Designing a minibinder against a Rhizobium cold shock protein

Exposed aromatic rings and a methionine offer a binder something greasy to cover, but on the cold shock protein from Rhizobium they lie among charged side chains and open stretches of backbone. Those polar groups are comfortable in water. A binder has to bury the nonpolar surface while making up for the water it strips from everything nearby.

The target sequence was: MFNGIVKNFDLEKGYGFIQPTDGSVAIFVHAKIVVKSGLETLKKGQKLIFEIEQDGMGRSSISKLRLA

The starting design, a helical minibinder of 91 residues, was: MMRRIARLLKLVVRRLMRRADPEQRRQLVYGFNKFIRQATPENFKEKASELAANLYYILDQIEEQQGNDEEIEEIYRILREVRALIRALPQ

The two are predicted to dock like this:
């Protein structure tokens, strides 16, 4: 479980990035994860709590999130 | 409509492959193969949306690296069409 801040999110393109507060590199988030969390979109600056997982190429992505 | 969406996604992948660097090519191949392997009629909207978002991301990277031109704009137009078709699917 990690804390982060929405760096950007584009609903039309279906993706965005979350900046972890621990200084790690920003992490990709699909719009499907946002919808599964009960949200319609994300706004730059929103604080989140999130979980990550590795995709098949070793890239971290958001697997679960909620507003902090 | 699923067949049309899949055909357009494949077209986008092929167009992006011509412009992609090695890392972007691996992402394109991985993403498309994952879509082909996992998509079913029941999860099609979800899986197509995932691929389209990844393709947008890669296209945005390419446009930032290489600048905008007619080919890049055409790919953006196709992706907007695909996203509209996906949103029109039931569920």
């Amino acid at each position: 479980m990690f804390n982060g801040i929405v760096k950007n999110f584009d609903l039309e393109k279906g993706y965005g990035f979350i900046q972890p507060t621990d200084g790690s590199v920003a992490i990709f988030v699909h719009a499907k994860i946002v919808v599964k969390s009960g949200l319609e979109t994300l706004k730059k600056g929103q604080k989140l709590i999130f979980e990550i997982e590795q995709d098949g190429m070793g890239r971290s992505s958001i697997s679960k999130l909620r507003l902090a | 409509m699923m067949r049309r969406i899949a055909r357009l996604l494949k077209l986008v992948v092929r167009r992006l492959m011509r412009r992609a660097d090695p890392e972007q090519r691996r992402q394109l191949v991985y993403g498309f193969n994952k879509f082909i392997r996992q998509a079913t009629p029941e999860n099609f909207k979800e899986k197509a949306s995932e691929l389209a978002a990844n393709l947008y991301y890669i296209l945005d990277q390419i446009e930032e690296q290489q600048g905008n031109d007619e080919e890049i704009e055409e790919i953006y137009r196709i992706l907007r069409e695909v996203r509209a078709l996906i949103r029109a699917l039931p569920q």

All the structures and binding outcomes here were computed, and none was measured. A script chose the mutations, and each candidate was built on the best design so far, called the parent, and compared with it. The starting design could not be placed reliably on the target, so its contacts were unknown.

The first candidate carried M2→R, near the start of the binder's helix 1. Predicted binding was about the same, and the parent stayed. Trading a nonpolar side chain for a positive one left the binder's placement as uncertain as before.

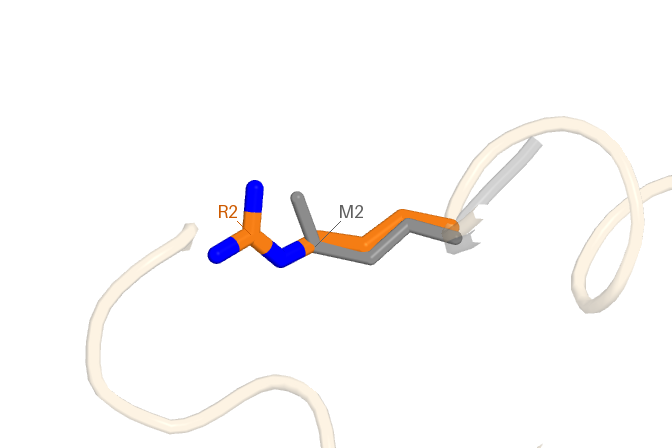
The M2→R site, with no target residue near enough to draw; close-ups show the old side chain in gray, the new one in orange and any target residues in blue. The close-ups each come from a single predicted structure, whose polar contacts are dashed; only those that persist from model to model count as bonds in the text.

A52→L enlarged an alanine in the binder's helix 3 that had no known target partner. This made a poorer predicted binder and was dropped. With no dependable pose before or after, the contacts could not explain the decline.

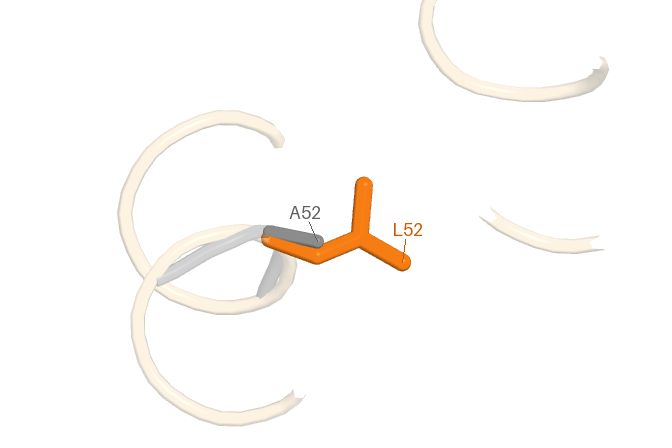
A52→L, with the old binder laid onto the new pose and no target residue in drawing range.

D60→A removed a negative charge from the same helix, again at a position with unknown contacts. The candidate was a poorer predicted binder and was set aside. The aspartate may have been useful against a site rich in positive charges, but no reliable pose emerged to support that idea.

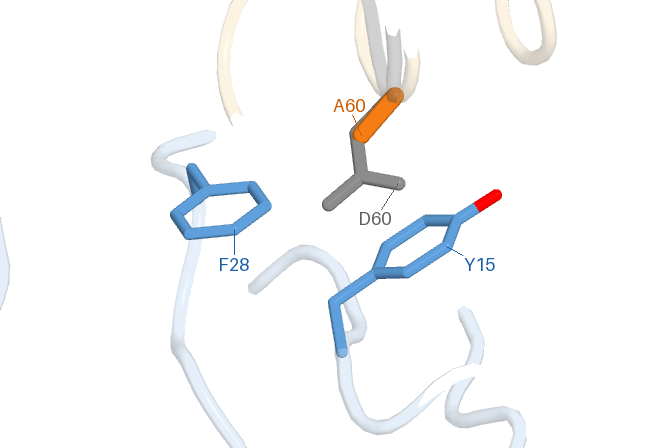
D60→A near target Y15 and F28, with the old binder laid onto the new pose.

E50→Q swapped another helix 3 acid, its partners also unknown, for a neutral amide of similar size. A poorer predicted binder resulted, so the glutamate stayed. The pose remained unsettled, although so small a change in shape suggested that the charge mattered.

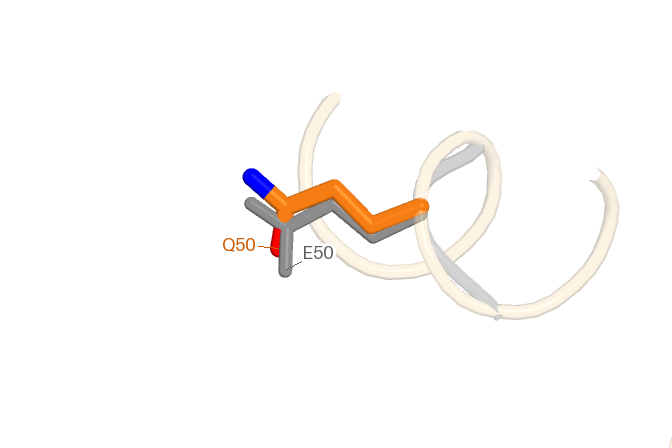
E50→Q, with the old binder overlaid on the new pose and no target residue close enough to show.

In the binder's helix 2, Y30→K replaced a tyrosine whose contacts could not be assigned. It too gave a poorer predicted binder and was discarded. Either losing the ring or adding a positive charge might have hurt, and the uncertain placement left that open.

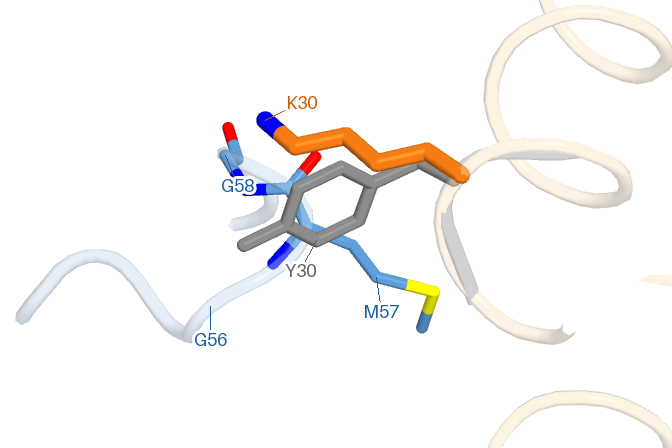
Y30→K near target G56, M57 and G58, with the old binder overlaid on the new pose.

N54→D turned a helix 3 amide with no established contacts into an acid of nearly the same shape. The candidate was a far better predicted binder and became the parent. It settled into a definite pose, with binder D54 resting against target M57 and forming a salt bridge with target R59. That pairing of opposite charges probably anchored the helix in one position.

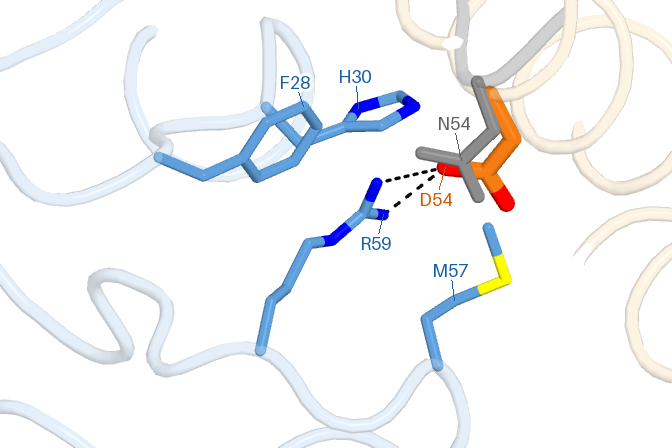
N54→D with target F28, H30, M57 and R59.

L9→F put an aromatic ring in helix 1, where the binder's leucine had made no lasting contact with the target. The result was a better predicted binder, and F9 was carried forward alongside D54. The phenylalanine did not engage the target either, and a salt bridge between binder R87 and target E12 disappeared. The contacts did not account for the gain, though altered packing within the binder was one possibility.

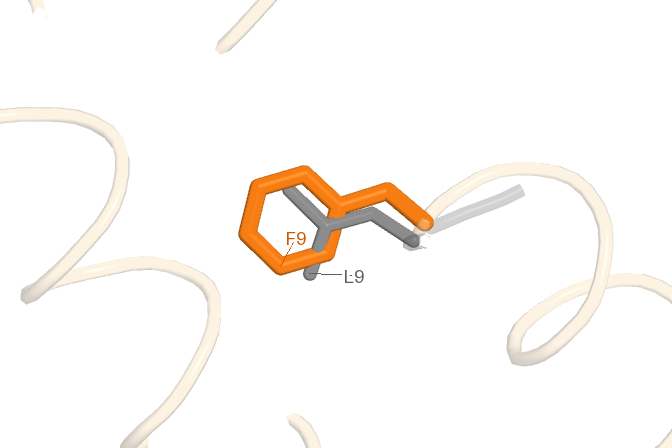
L9→F, with no target residue near enough to draw.

D21→T changed a binder loop residue that had no regular target partner. This candidate was a poorer predicted binder and was not kept. Threonine found no partner either, so any explanation had to be indirect. Aspartate often stabilizes the start of a helix, and it may have done so here.

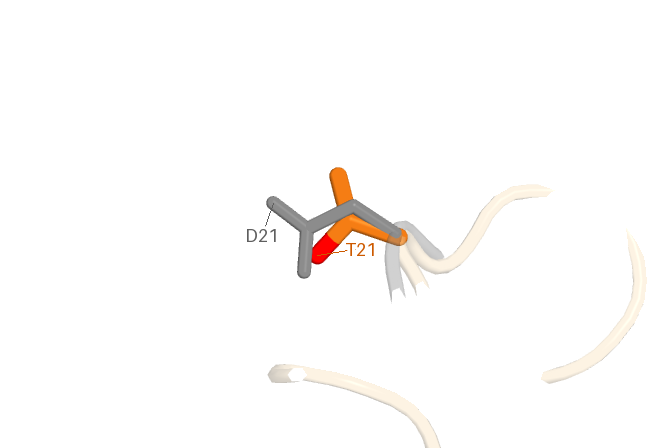
D21→T, with no target residue in drawing range.

D54→N restored the original amide where the binder's aspartate had touched target M57 and paired with target R59. It produced a far poorer predicted binder, and D54 was retained. The pose became uncertain again. Since the two side chains are so alike in size, the loss pointed to the negative charge.

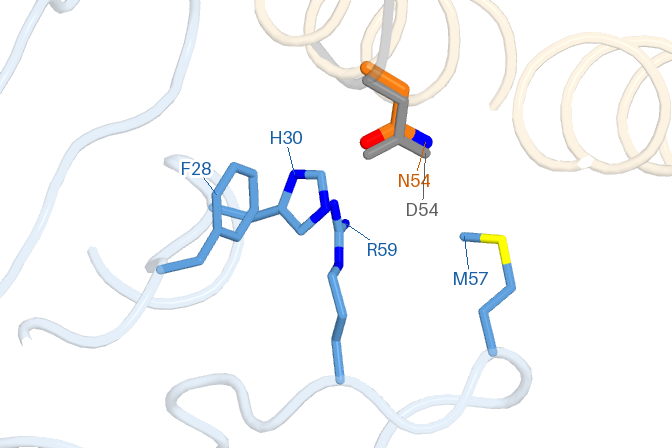
D54→N with target F28, H30, M57 and R59.

D54→E kept that charge beside target M57 and R59 but lengthened the side chain by one carbon. This was also a far poorer predicted binder, leaving the parent unchanged. Glutamate still formed the salt bridge but no longer lay against target M57. Binder Q27 lost its hydrogen bond to the target M57 backbone and binder Y57 came off target R59, while binder Y30 gained a hydrogen bond to the target G56 backbone. The position apparently needed both a negative charge and a short reach.

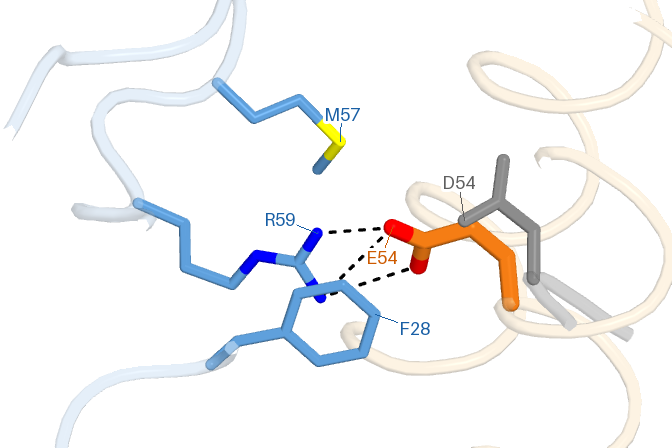
D54→E with target F28, M57 and R59.

One turn along helix 3, I58→M replaced a branched side chain that had nestled against target M57. The candidate came out as a far poorer predicted binder and was rejected. The new methionine held no steady contact, and binder Q27 and D54 both lost their hold on target M57. A new hydrogen bond from binder Y30 to the target G56 backbone did not compensate. The stiffer isoleucine probably helped seat the target's methionine against several binder residues at once.

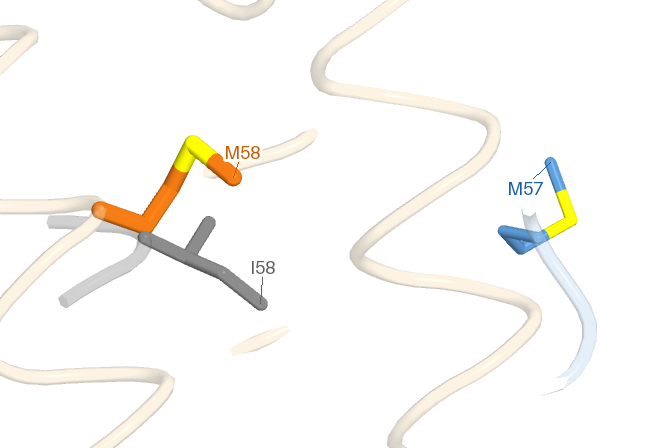
I58→M with target M57.

R26→T shortened a helix 2 arginine that had donated hydrogen bonds to the backbone of target G56 and M57. A far poorer predicted binder followed, and the arginine stayed. Threonine made no consistent target contact, and neighboring binder Q27 also lost its bond to the target M57 backbone. The new side chain was likely too short to reach that loop.

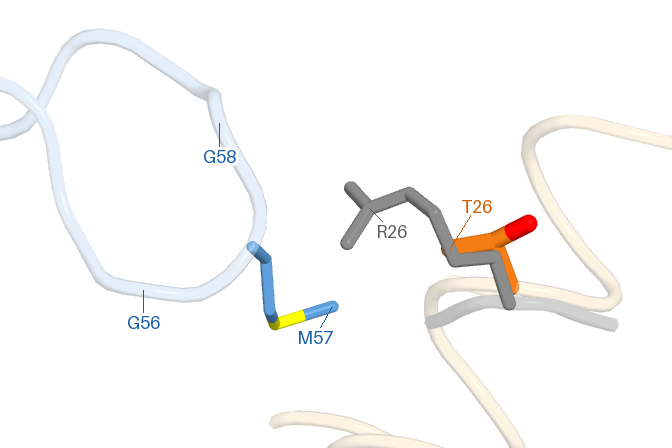
R26→T with target G56, M57 and G58.

R26→M put a long, nonpolar side chain in place of the same arginine, the partner of the target G56 and M57 backbone. It was likewise a far poorer predicted binder and was dropped. This time no trustworthy pose remained. Together, the two substitutions suggested that this position needed hydrogen bond donors as well as length, both of which arginine supplies.

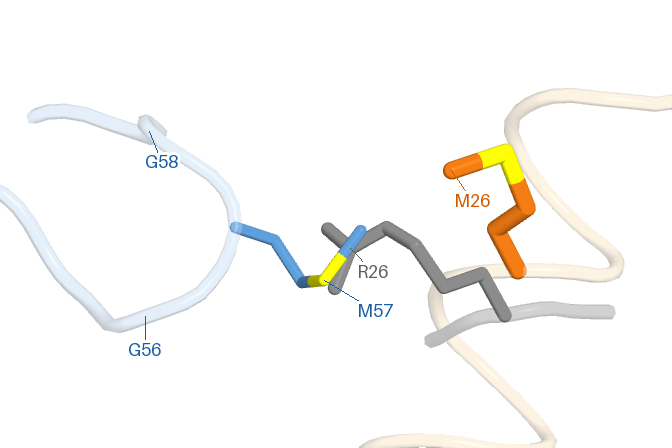
R26→M with target G56, M57 and G58.

G31→A added a methyl group to a helix 2 glycine that had no persistent contact with the target. The candidate was a far better predicted binder and took over as parent, now carrying F9, A31 and D54. The alanine only grazed target M57, which seemed too little to explain so large a gain. Alanine favors helices much more than glycine does, so it may also have steadied the helix bearing binder R26 and Q27.

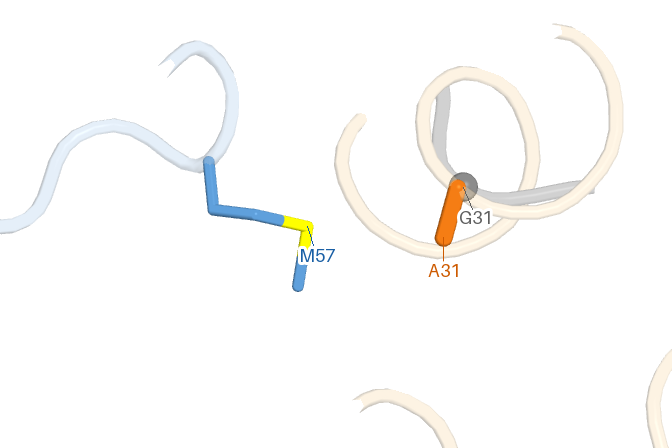
G31→A with target M57.

A53→Y introduced a large ring in helix 3, where the binder's alanine had fitted against target G14 and H30. That made a far poorer predicted binder, so the alanine was kept. The candidate could no longer be placed with confidence. Most likely the helix ran too close to the target here to leave room for tyrosine.

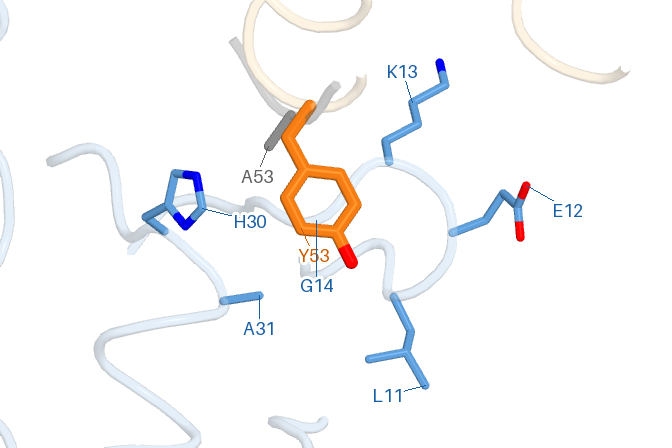
A53→Y with target L11, E12, K13, G14, H30 and A31.

Q27→M replaced a helix 2 glutamine that had both leaned on target M57 and hydrogen bonded to its backbone. The outcome was a poorer predicted binder, and the parent stood. Methionine preserved the packing but could not donate the hydrogen bond, which was the probable cost.

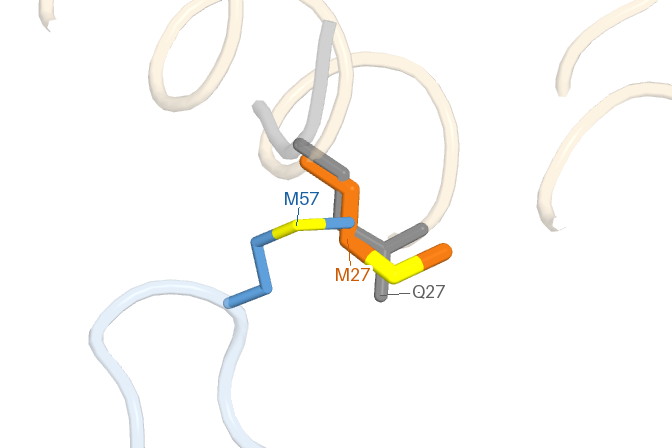
Q27→M with target M57.

A52→L was then tried on the current parent, where the binder's alanine just brushed target K13. It was about as good a predicted binder as the parent and was not adopted. Leucine made no lasting target contact, while binder R83 gained packing against target E12. The same mutation had hurt the starting design, a reminder that an effect can depend on the surrounding sequence.

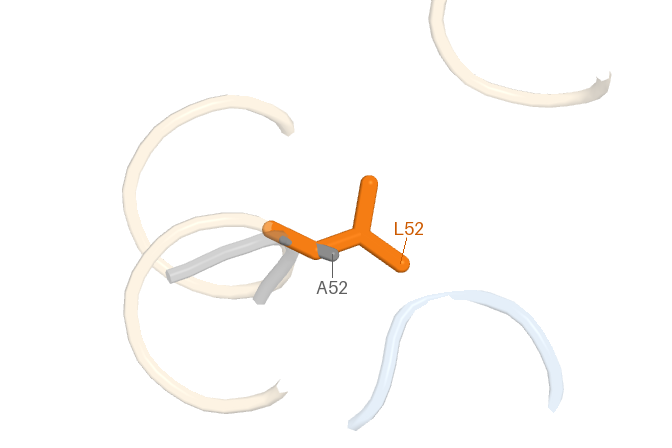
A52→L, with no target residue close enough to show.

D69→S removed a charge from a binder loop position with no steady target contact. Predicted binding was essentially unchanged, and the parent was retained. Serine did not engage the target either, consistent with a position outside the interface.

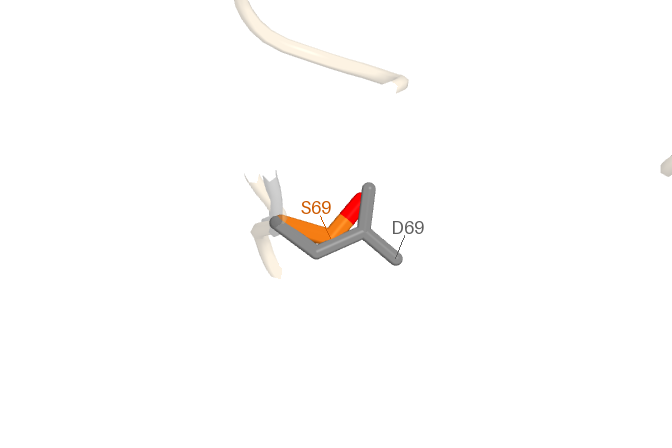
D69→S, with no target residue near enough to draw.

The best design overall was the one obtained with G31→A, carrying L9→F + G31→A + N54→D. It was a far better predicted binder than the start and had a confidently modelled interface.

Its sequence was: MMRRIARLFKLVVRRLMRRADPEQRRQLVYAFNKFIRQATPENFKEKASELAADLYYILDQIEEQQGNDEEIEEIYRILREVRALIRALPQ

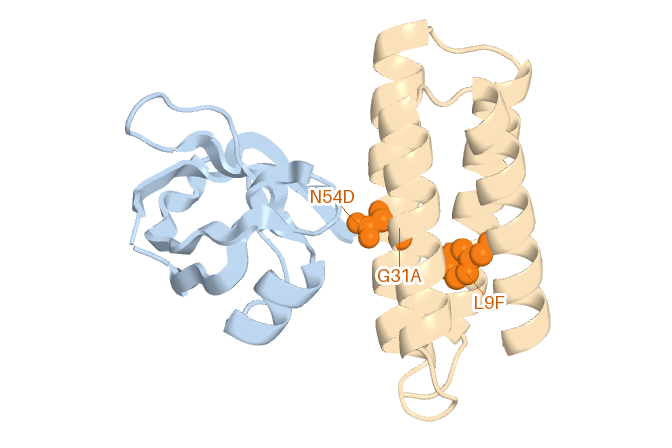
The whole final complex, with the target in pale blue, the binder in pale orange and the side chains that differ from the start as orange spheres.

Taken together, the predictions favored a binder that surrounded target M57 and secured the polar groups around it. On helix 2, that meant long hydrogen bond donors: binder R26 for the backbone of target G56 and M57, and binder Q27 for that of target M57. On helix 3, it meant a branched, nonpolar isoleucine at 58 and a short acid at 54, which in the final model paired with target R59 and also hydrogen bonded to target H30. Alanine suited both the close approach at binder position 53 and the helix at 31. Phenylalanine was favored at binder position 9 for reasons the contacts did not reveal.

The rest of the modelled interface relied on rings and complementary charges. Binder Y30 lay against target G56 and M57, binder Y56 against target K13 and Y15, and binder Y57 across target Y15, F17, F28, M57 and R59. Binder E50 and D60 formed salt bridges with target K32 and K13, respectively, although binder K34 placed a like charge near target K32. From helix 4, binder R83 bonded to the backbone of target E12, and binder R87 again paired with its side chain. These roles were less well tested, since binder Y30, E50 and D60 were mutated only before a pose emerged, and the others not at all.

The predictions argued against neutralizing the binder's interface acids, lengthening its aspartate at 54, crowding position 53, or trading the donors at 26 and 27 for nonpolar side chains. Even keeping the same charge at 54, or the same greasy character at 58, was not enough when the shape changed.